# Design review: a minibinder against a Cytophagales HPt domain

The binder covered a mostly helical surface of an HPt domain-containing protein from Cytophagales, where hydrophobic and aromatic side chains lay between charged edges. All structures and outcomes here were computed, so the binding effects are predictions that may not hold.

Target sequence: MADKELIDLNQVRKIAYQDPDFTKEILNISIQEIPKITREIKTALEKKDSEASKQAVHKIKPTFYTLGSDHFGDLAKKVQDHLADGGELDSVIGEIEEIIAIEPVIIEEIKKKLTLLQGI

Starting binder, 79 residues: SDEELKKGFEKLVEIKKKQVKEGDKPDKYLDNALLFFAQVVAERLHPDGSEEEIEELVDELMEYPDEQIAKVEKELAAQ

This is the structural model for those sequences.
């Protein structure tokens, strides 16, 4: 767990078939989308709206896996499956808050990877 | 731009077609990247759409890659 990278740039490169411009495009889109979806998650949780929470977490799950962020992809899947099975929202608040909390950290990691790809 | 997003989606479809032609197993990261791009495209096409309307459009967008993969699989089976 401690050595697990938040983002797997090599996995993003594989998705992009080693195209550096397409790799950058994927990362740039992710920087725009993660904050939007995280706000949806926050709003749904504040309203204690189980269906809206499930839908918002469902939306962010593909983004996490695209970035090779397996821990957060798996966490989103766990929350989504729990709520889809009729589970109580209160049982997964900690997991949802974990997803919310990673936003600023994952955004900074994406920016670092973009800087590395642009070079000197 | 919306044009770059659509081109990106099409690039992912072509990469998926290559993986199928090479006999590779399904790749969850590529499959989720297709969904990620479809969601972004759908939201750009219907910025005022309800969650249900956006989900329907994502399903419609995903018909294209599904059809393209089916064609590749038919071609391989005919060889």

Initially, the binder's first helix lay against target Ala16, Tyr17, Phe22 and Ile29. Its second helix ran from target Ile15 and Tyr65, past Pro62 and Thr66, to Glu33 and Lys59, and its third also reached Lys59. A script chose the edits, applying each set to the running best.

## Round 1: E43L

E43L was expected to reduce affinity. Glu43, in the binder's second helix, had formed a salt bridge with target Lys59 while sitting near the like charges of Glu33 and Glu40. Leucine made no lasting contact, and the first helix lost some packing. The bridge was probably worth more than the repulsion cost, and the starting design remained the running best.

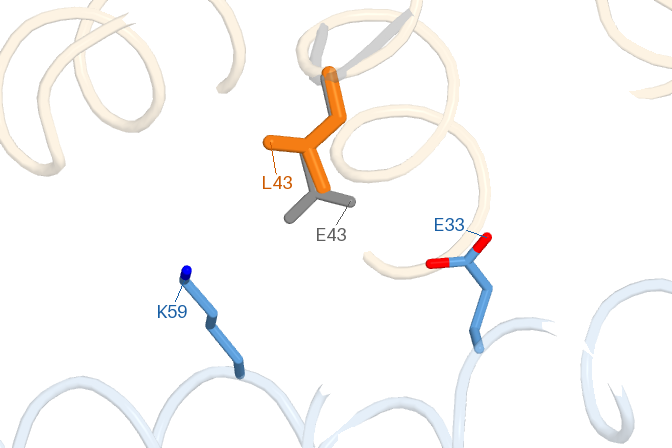
E43L beside target Glu33 and Lys59, with the old side chain gray, the new one orange and target residues blue. In every panel, a dashed line is a polar contact in that particular model; the text counts only contacts that most of the models share.

## Round 2: P65A

With P65A, the binder was predicted to bind more tightly, and it became the running best. Neither residue at this third-helix position held a contact with the target, so the interface offered no explanation. Alanine may have steadied the helix by supplying the backbone NH that proline lacks.

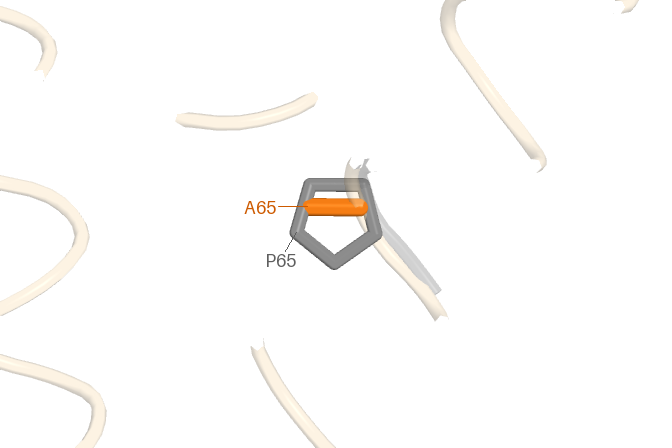
P65A, with no target residue near enough to draw.

## Round 3: K11R, K28F, K74A

Together, K11R, K28F and K74A left predicted affinity about the same. In the first helix, Arg11 kept lysine's packing on target Phe22 and added a salt bridge to Asp19. In the second, Phe28 rested on target Tyr65, which lysine had only grazed. Binder position 74 stayed off the interface. The added contacts brought no net benefit, and the edits were dropped.

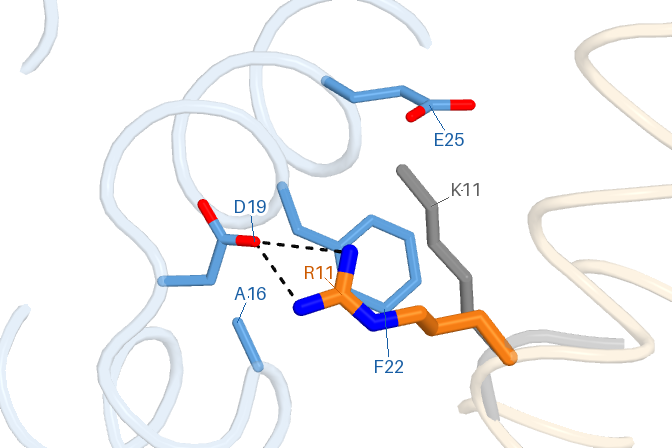
K11R with target Ala16, Asp19, Phe22 and Glu25.

## Round 4: L12Y

L12Y was expected to reduce affinity sharply and was discarded. Binder Leu12 had packed on target Phe22. Tyrosine instead lay against target Ile15 and Tyr17, hydrogen-bonding to the Ile15 backbone, while binder Lys11 and Ile15 also lost hold of Phe22. The larger ring apparently disrupted the first helix's hydrophobic fit, and a new hydrogen bond did not compensate.

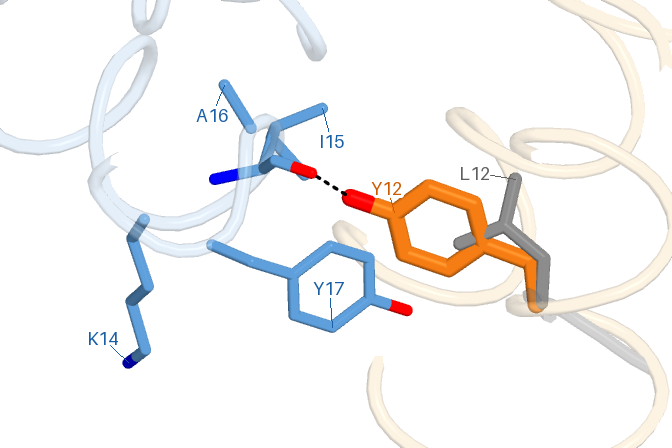
L12Y, with the old binder laid onto the new pose, near target Lys14, Ile15, Ala16 and Tyr17.

## Round 5: L5I, E22N, K28I

Predicted binding was essentially unchanged by L5I, E22N and K28I, and none was kept. Binder Ile5 covered target Ile29 as leucine had, a conservative hydrophobic exchange. Asn22 merely brushed target Tyr17, like the glutamate before it, and Ile28 gave up lysine's faint contacts with Tyr65 and Asp70.

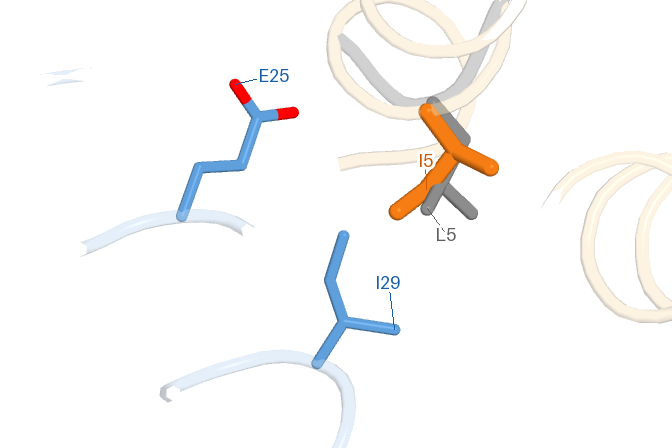
L5I beside target Glu25 and Ile29.

## Round 6: K11R

On its own, K11R made no appreciable difference to predicted affinity and was not retained. Arginine again packed on target Phe22 and paired with Asp19. An exposed salt bridge competes with water, which may explain why this one added so little.

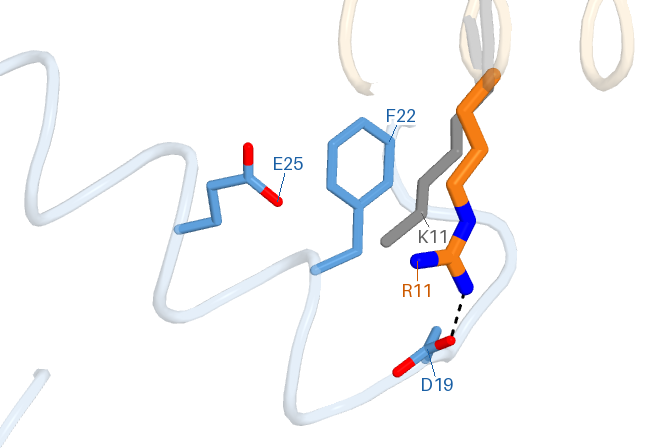
K11R with target Asp19, Phe22 and Glu25.

## Round 7: G8N, K11R, F37H

The combination of G8N, K11R and F37H was predicted to bind about as well as the running best, which stayed in place. Binder Phe37, in the second helix, had covered target Phe22, Ile26 and Ile29, whereas histidine only skimmed the isoleucines. In the first helix, Asn8 packed on Phe22 where glycine had hardly reached, and Arg11 bridged to Asp19. Gains and losses may have cancelled.

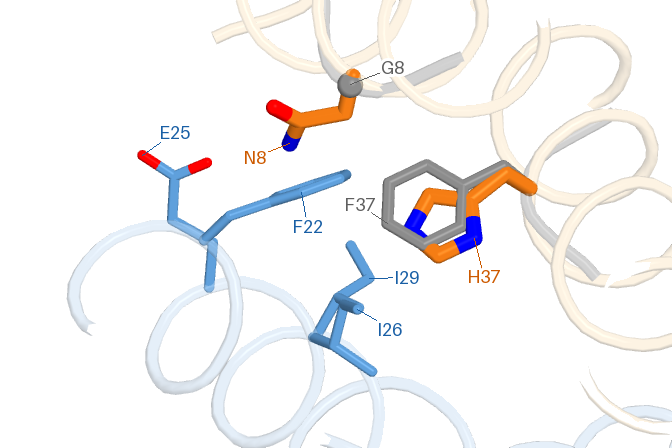
F37H and G8N among target Phe22, Glu25, Ile26 and Ile29.

## Round 8: G8M, L30Y, F36S

The binder carrying G8M, L30Y and F36S was predicted to bind far more weakly and was set aside. Its Phe36, in the second helix, had spanned target Ile29, Glu33, Pro62, Thr63 and Thr66. Serine retained only Pro62 packing and a hydrogen bond to Thr63. Met8 gained packing on target Phe22, Glu25 and Ile29, and Tyr30 on Ile15. Removing the central ring was the likeliest cause, though it was not tested alone.

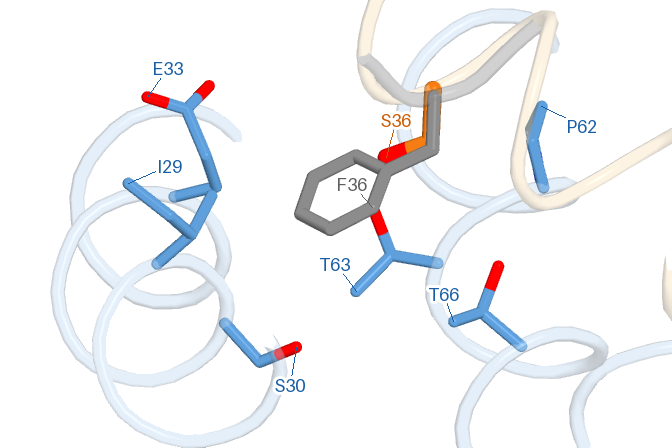
F36S amid target Ile29, Ser30, Glu33, Pro62, Thr63 and Thr66.

## Round 9: L30I, N32Q, F36S

A drop in affinity was expected from L30I, N32Q and F36S, so the running best stood. Binder Ile30 grazed target Ile15 as leucine had, and Gln32 preserved asparagine's packing on Pro62 and Tyr65. Ser36 offered only a hydrogen bond to Thr63. With the other edits so conservative, suspicion again fell on the missing phenylalanine.

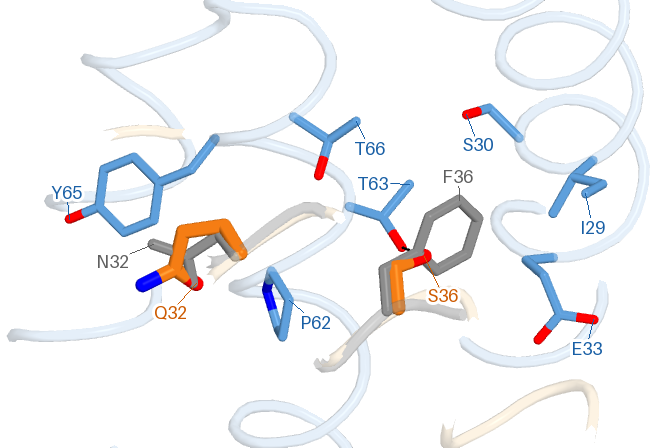
F36S and N32Q with target Ile29, Ser30, Glu33, Pro62, Thr63, Tyr65 and Thr66.

## Round 10: D27E, F37E, E51D

D27E, F37E and E51D were predicted to weaken binding and were not adopted. From a binder loop, the longer Glu27 hydrogen-bonded to target Gln11 and packed on Lys14 and Ile15. However, Glu37 scarcely met the hydrophobic patch that phenylalanine had covered, and the shorter Asp51, in the third helix, lost the salt bridge to target Lys59. Either loss could have contributed.

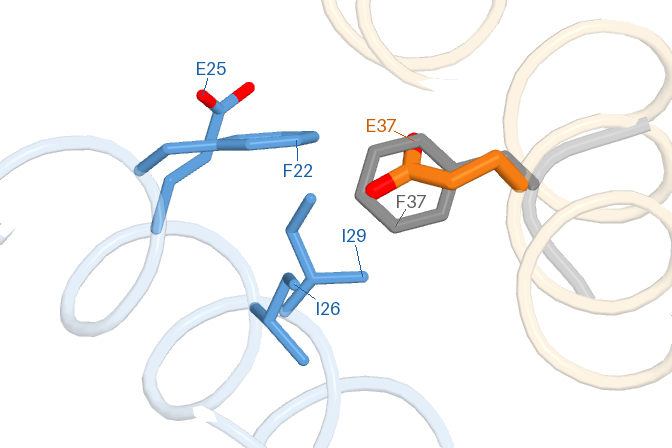
F37E facing target Phe22, Glu25, Ile26 and Ile29.

## Round 11: E55Q

Expected affinity held level with E55Q, which was not carried forward. Neither side chain at this third-helix position engaged the target steadily, so removing the charge probably mattered little.

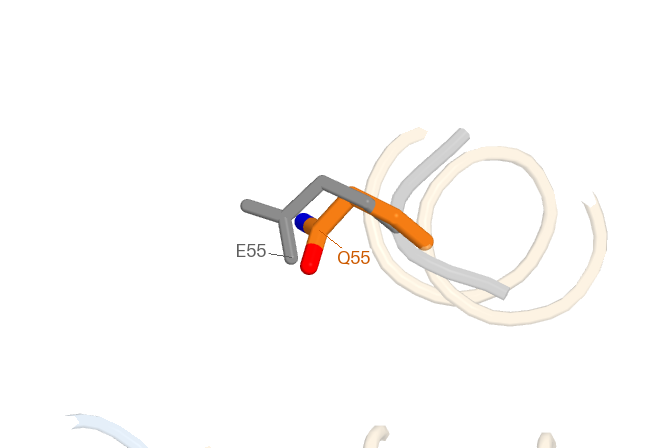
E55Q, with no target residue within drawing range.

## Round 12: K28S, N32Y, F37D

K28S, N32Y and F37D were expected to reduce affinity greatly and were rejected. The complex could not be modelled reliably, leaving the new contacts unknown. Tyrosine may have crowded target Pro62 and Tyr65, where binder Asn32 had sat, and Asp37 would have brought charge to a hydrophobic patch. Binder Lys28 had made only marginal contact.

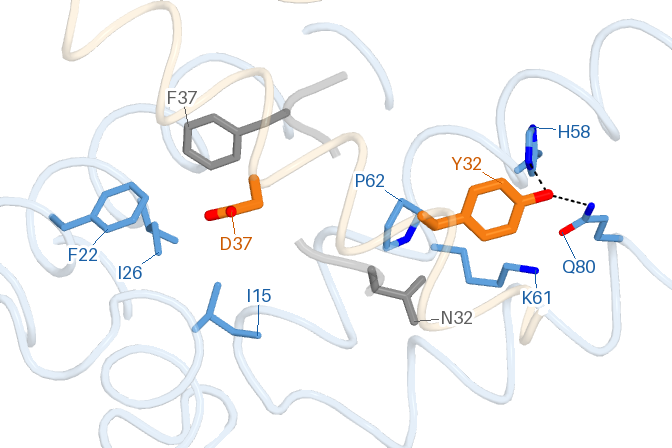
N32Y and F37D with target Ile15, Phe22, Ile26, His58, Lys61, Pro62 and Gln80.

## Round 13: I15P

Much weaker binding was predicted for I15P, and isoleucine stayed. Binder Ile15 had nestled against target Ala16, Tyr17 and Phe22, while proline made no stable contact. Besides removing that hydrophobic packing, proline may have distorted the first helix.

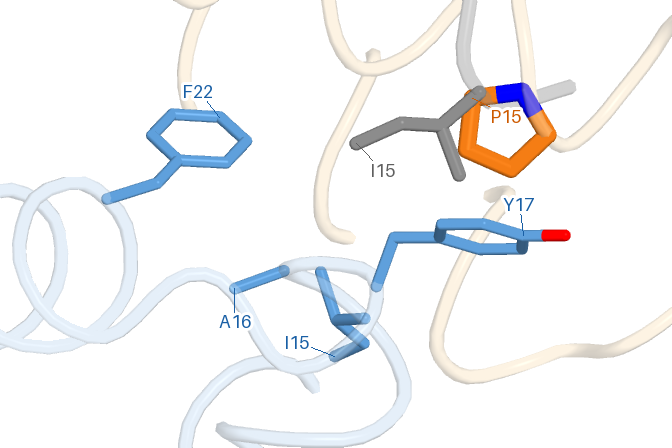
I15P near target Ile15, Ala16, Tyr17 and Phe22.

## Round 14: L12V, N32I, A33S

With L12V, N32I and A33S, affinity was expected to fall steeply, and the set was dropped. Binder Val12 and Ile32 kept their predecessors' partners. Ser33 still touched target Ile15 but lost alanine's packing and backbone hydrogen bond with Thr66, and binder Phe36 came off Glu33 and Pro62. The second helix seemed to have been unseated, perhaps by the polar serine or the branched isoleucine.

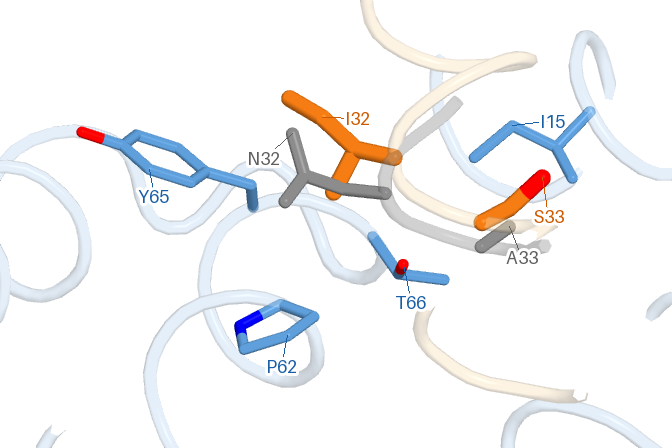
N32I and A33S against target Ile15, Pro62, Tyr65 and Thr66.

## Round 15: G8A, K28F, Q39F

G8A, K28F and Q39F were together expected to enhance affinity, and all entered the running best. Binder Ala8 packed on target Phe22, and Phe28 on Tyr65. In the second helix, Phe39 exchanged glutamine's hydrogen bond to the target Lys59 backbone for packing on His58 and Lys59. Broader nonpolar coverage plausibly helped, as might alanine's preference for helices. No single edit could be credited, and K28F had appeared without net gain in round 3.

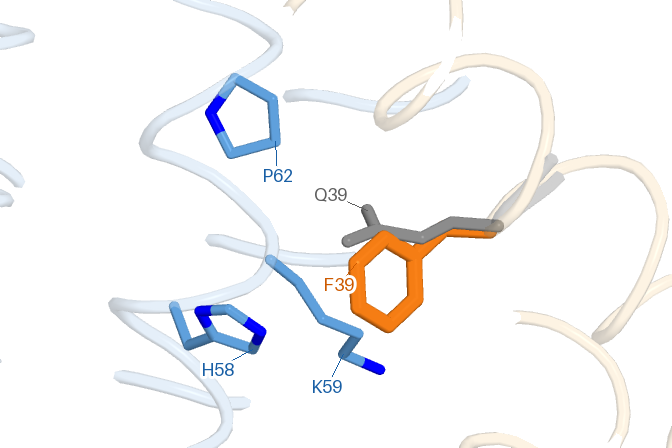
Q39F beside target His58, Lys59 and Pro62.

## Round 16: K6V, K11R, E55Q

K6V, K11R and E55Q produced no clear shift in predicted binding and were left out. Binder Lys11 by now paired with target Glu25. Arginine kept that bridge and the Phe22 packing while adding Asp19, again without evident benefit. Binder position 6 stayed clear of the target, and position 55 only brushed His58.

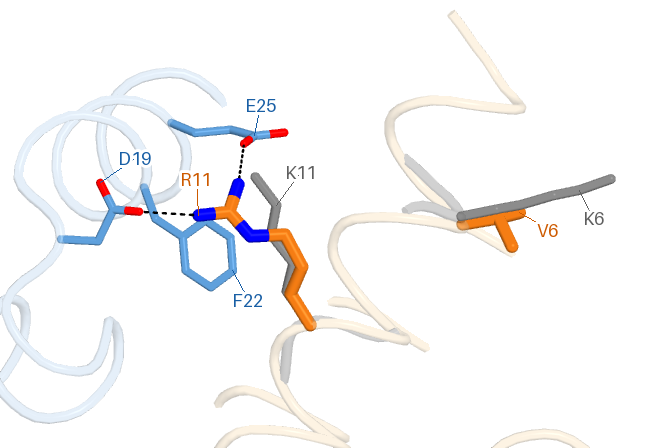
K11R and K6V, shown with target Asp19, Phe22 and Glu25.

## Round 17: K18L

The K18L variant was predicted to bind much like the running best and did not replace it. In the binder's first helix, leucine packed on target Tyr17 just as lysine had, suggesting that a hydrocarbon stretch sufficed there, with or without a charge.

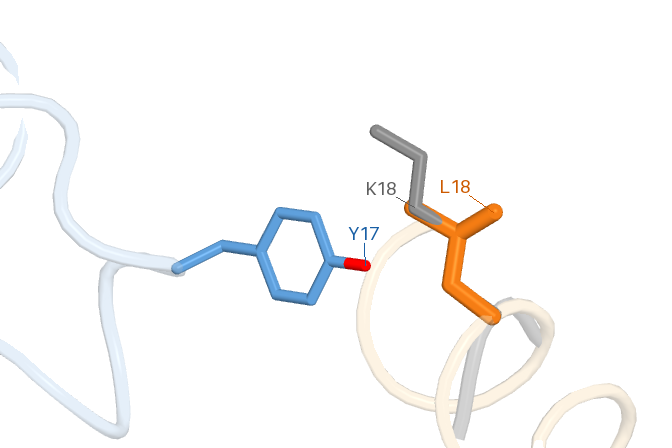
K18L against target Tyr17.

## What the predictions favored

The best design came from round 15 and carried G8A, K28F, Q39F and P65A. It had a confidently modelled interface and was predicted to bind more tightly than the starting binder.

Final sequence: SDEELKKAFEKLVEIKKKQVKEGDKPDFYLDNALLFFAFVVAERLHPDGSEEEIEELVDELMEYADEQIAKVEKELAAQ

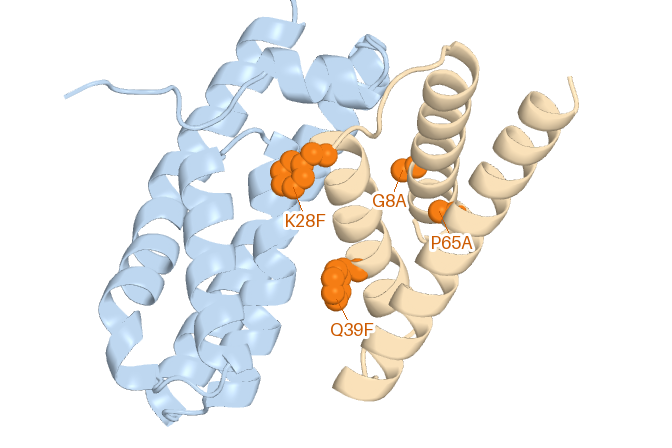
The final complex, with the target pale blue, the binder pale orange and side chains changed from the start as orange spheres.

The predictions favored aliphatic side chains around target Phe22, supplied by binder Leu12 and Ile15. In the second helix, they favored a large ring at position 36, between target Ile29 and Thr66, and a small Ala33 against Thr66, though neither position was varied alone. Binder Phe37 covered target Ile26 and Ile29, with histidine tolerated in one combination. Binder Tyr29, never edited, packed on target Ile15 and hydrogen-bonded to Asp70.

At the edges, the favored design kept Glu43 opposite target Lys59 and combined Ala8 with aromatic rings at binder positions 28 and 39. Alanine was preferred to proline at binder position 65, away from the interface, while arginine at 11 and leucine at 18 offered no advantage. The computed results argued against tyrosine at binder position 12, proline at 15 and leucine at 43 and, less directly, against serine at 33 or 36, tyrosine or isoleucine at 32, and acidic side chains at 37.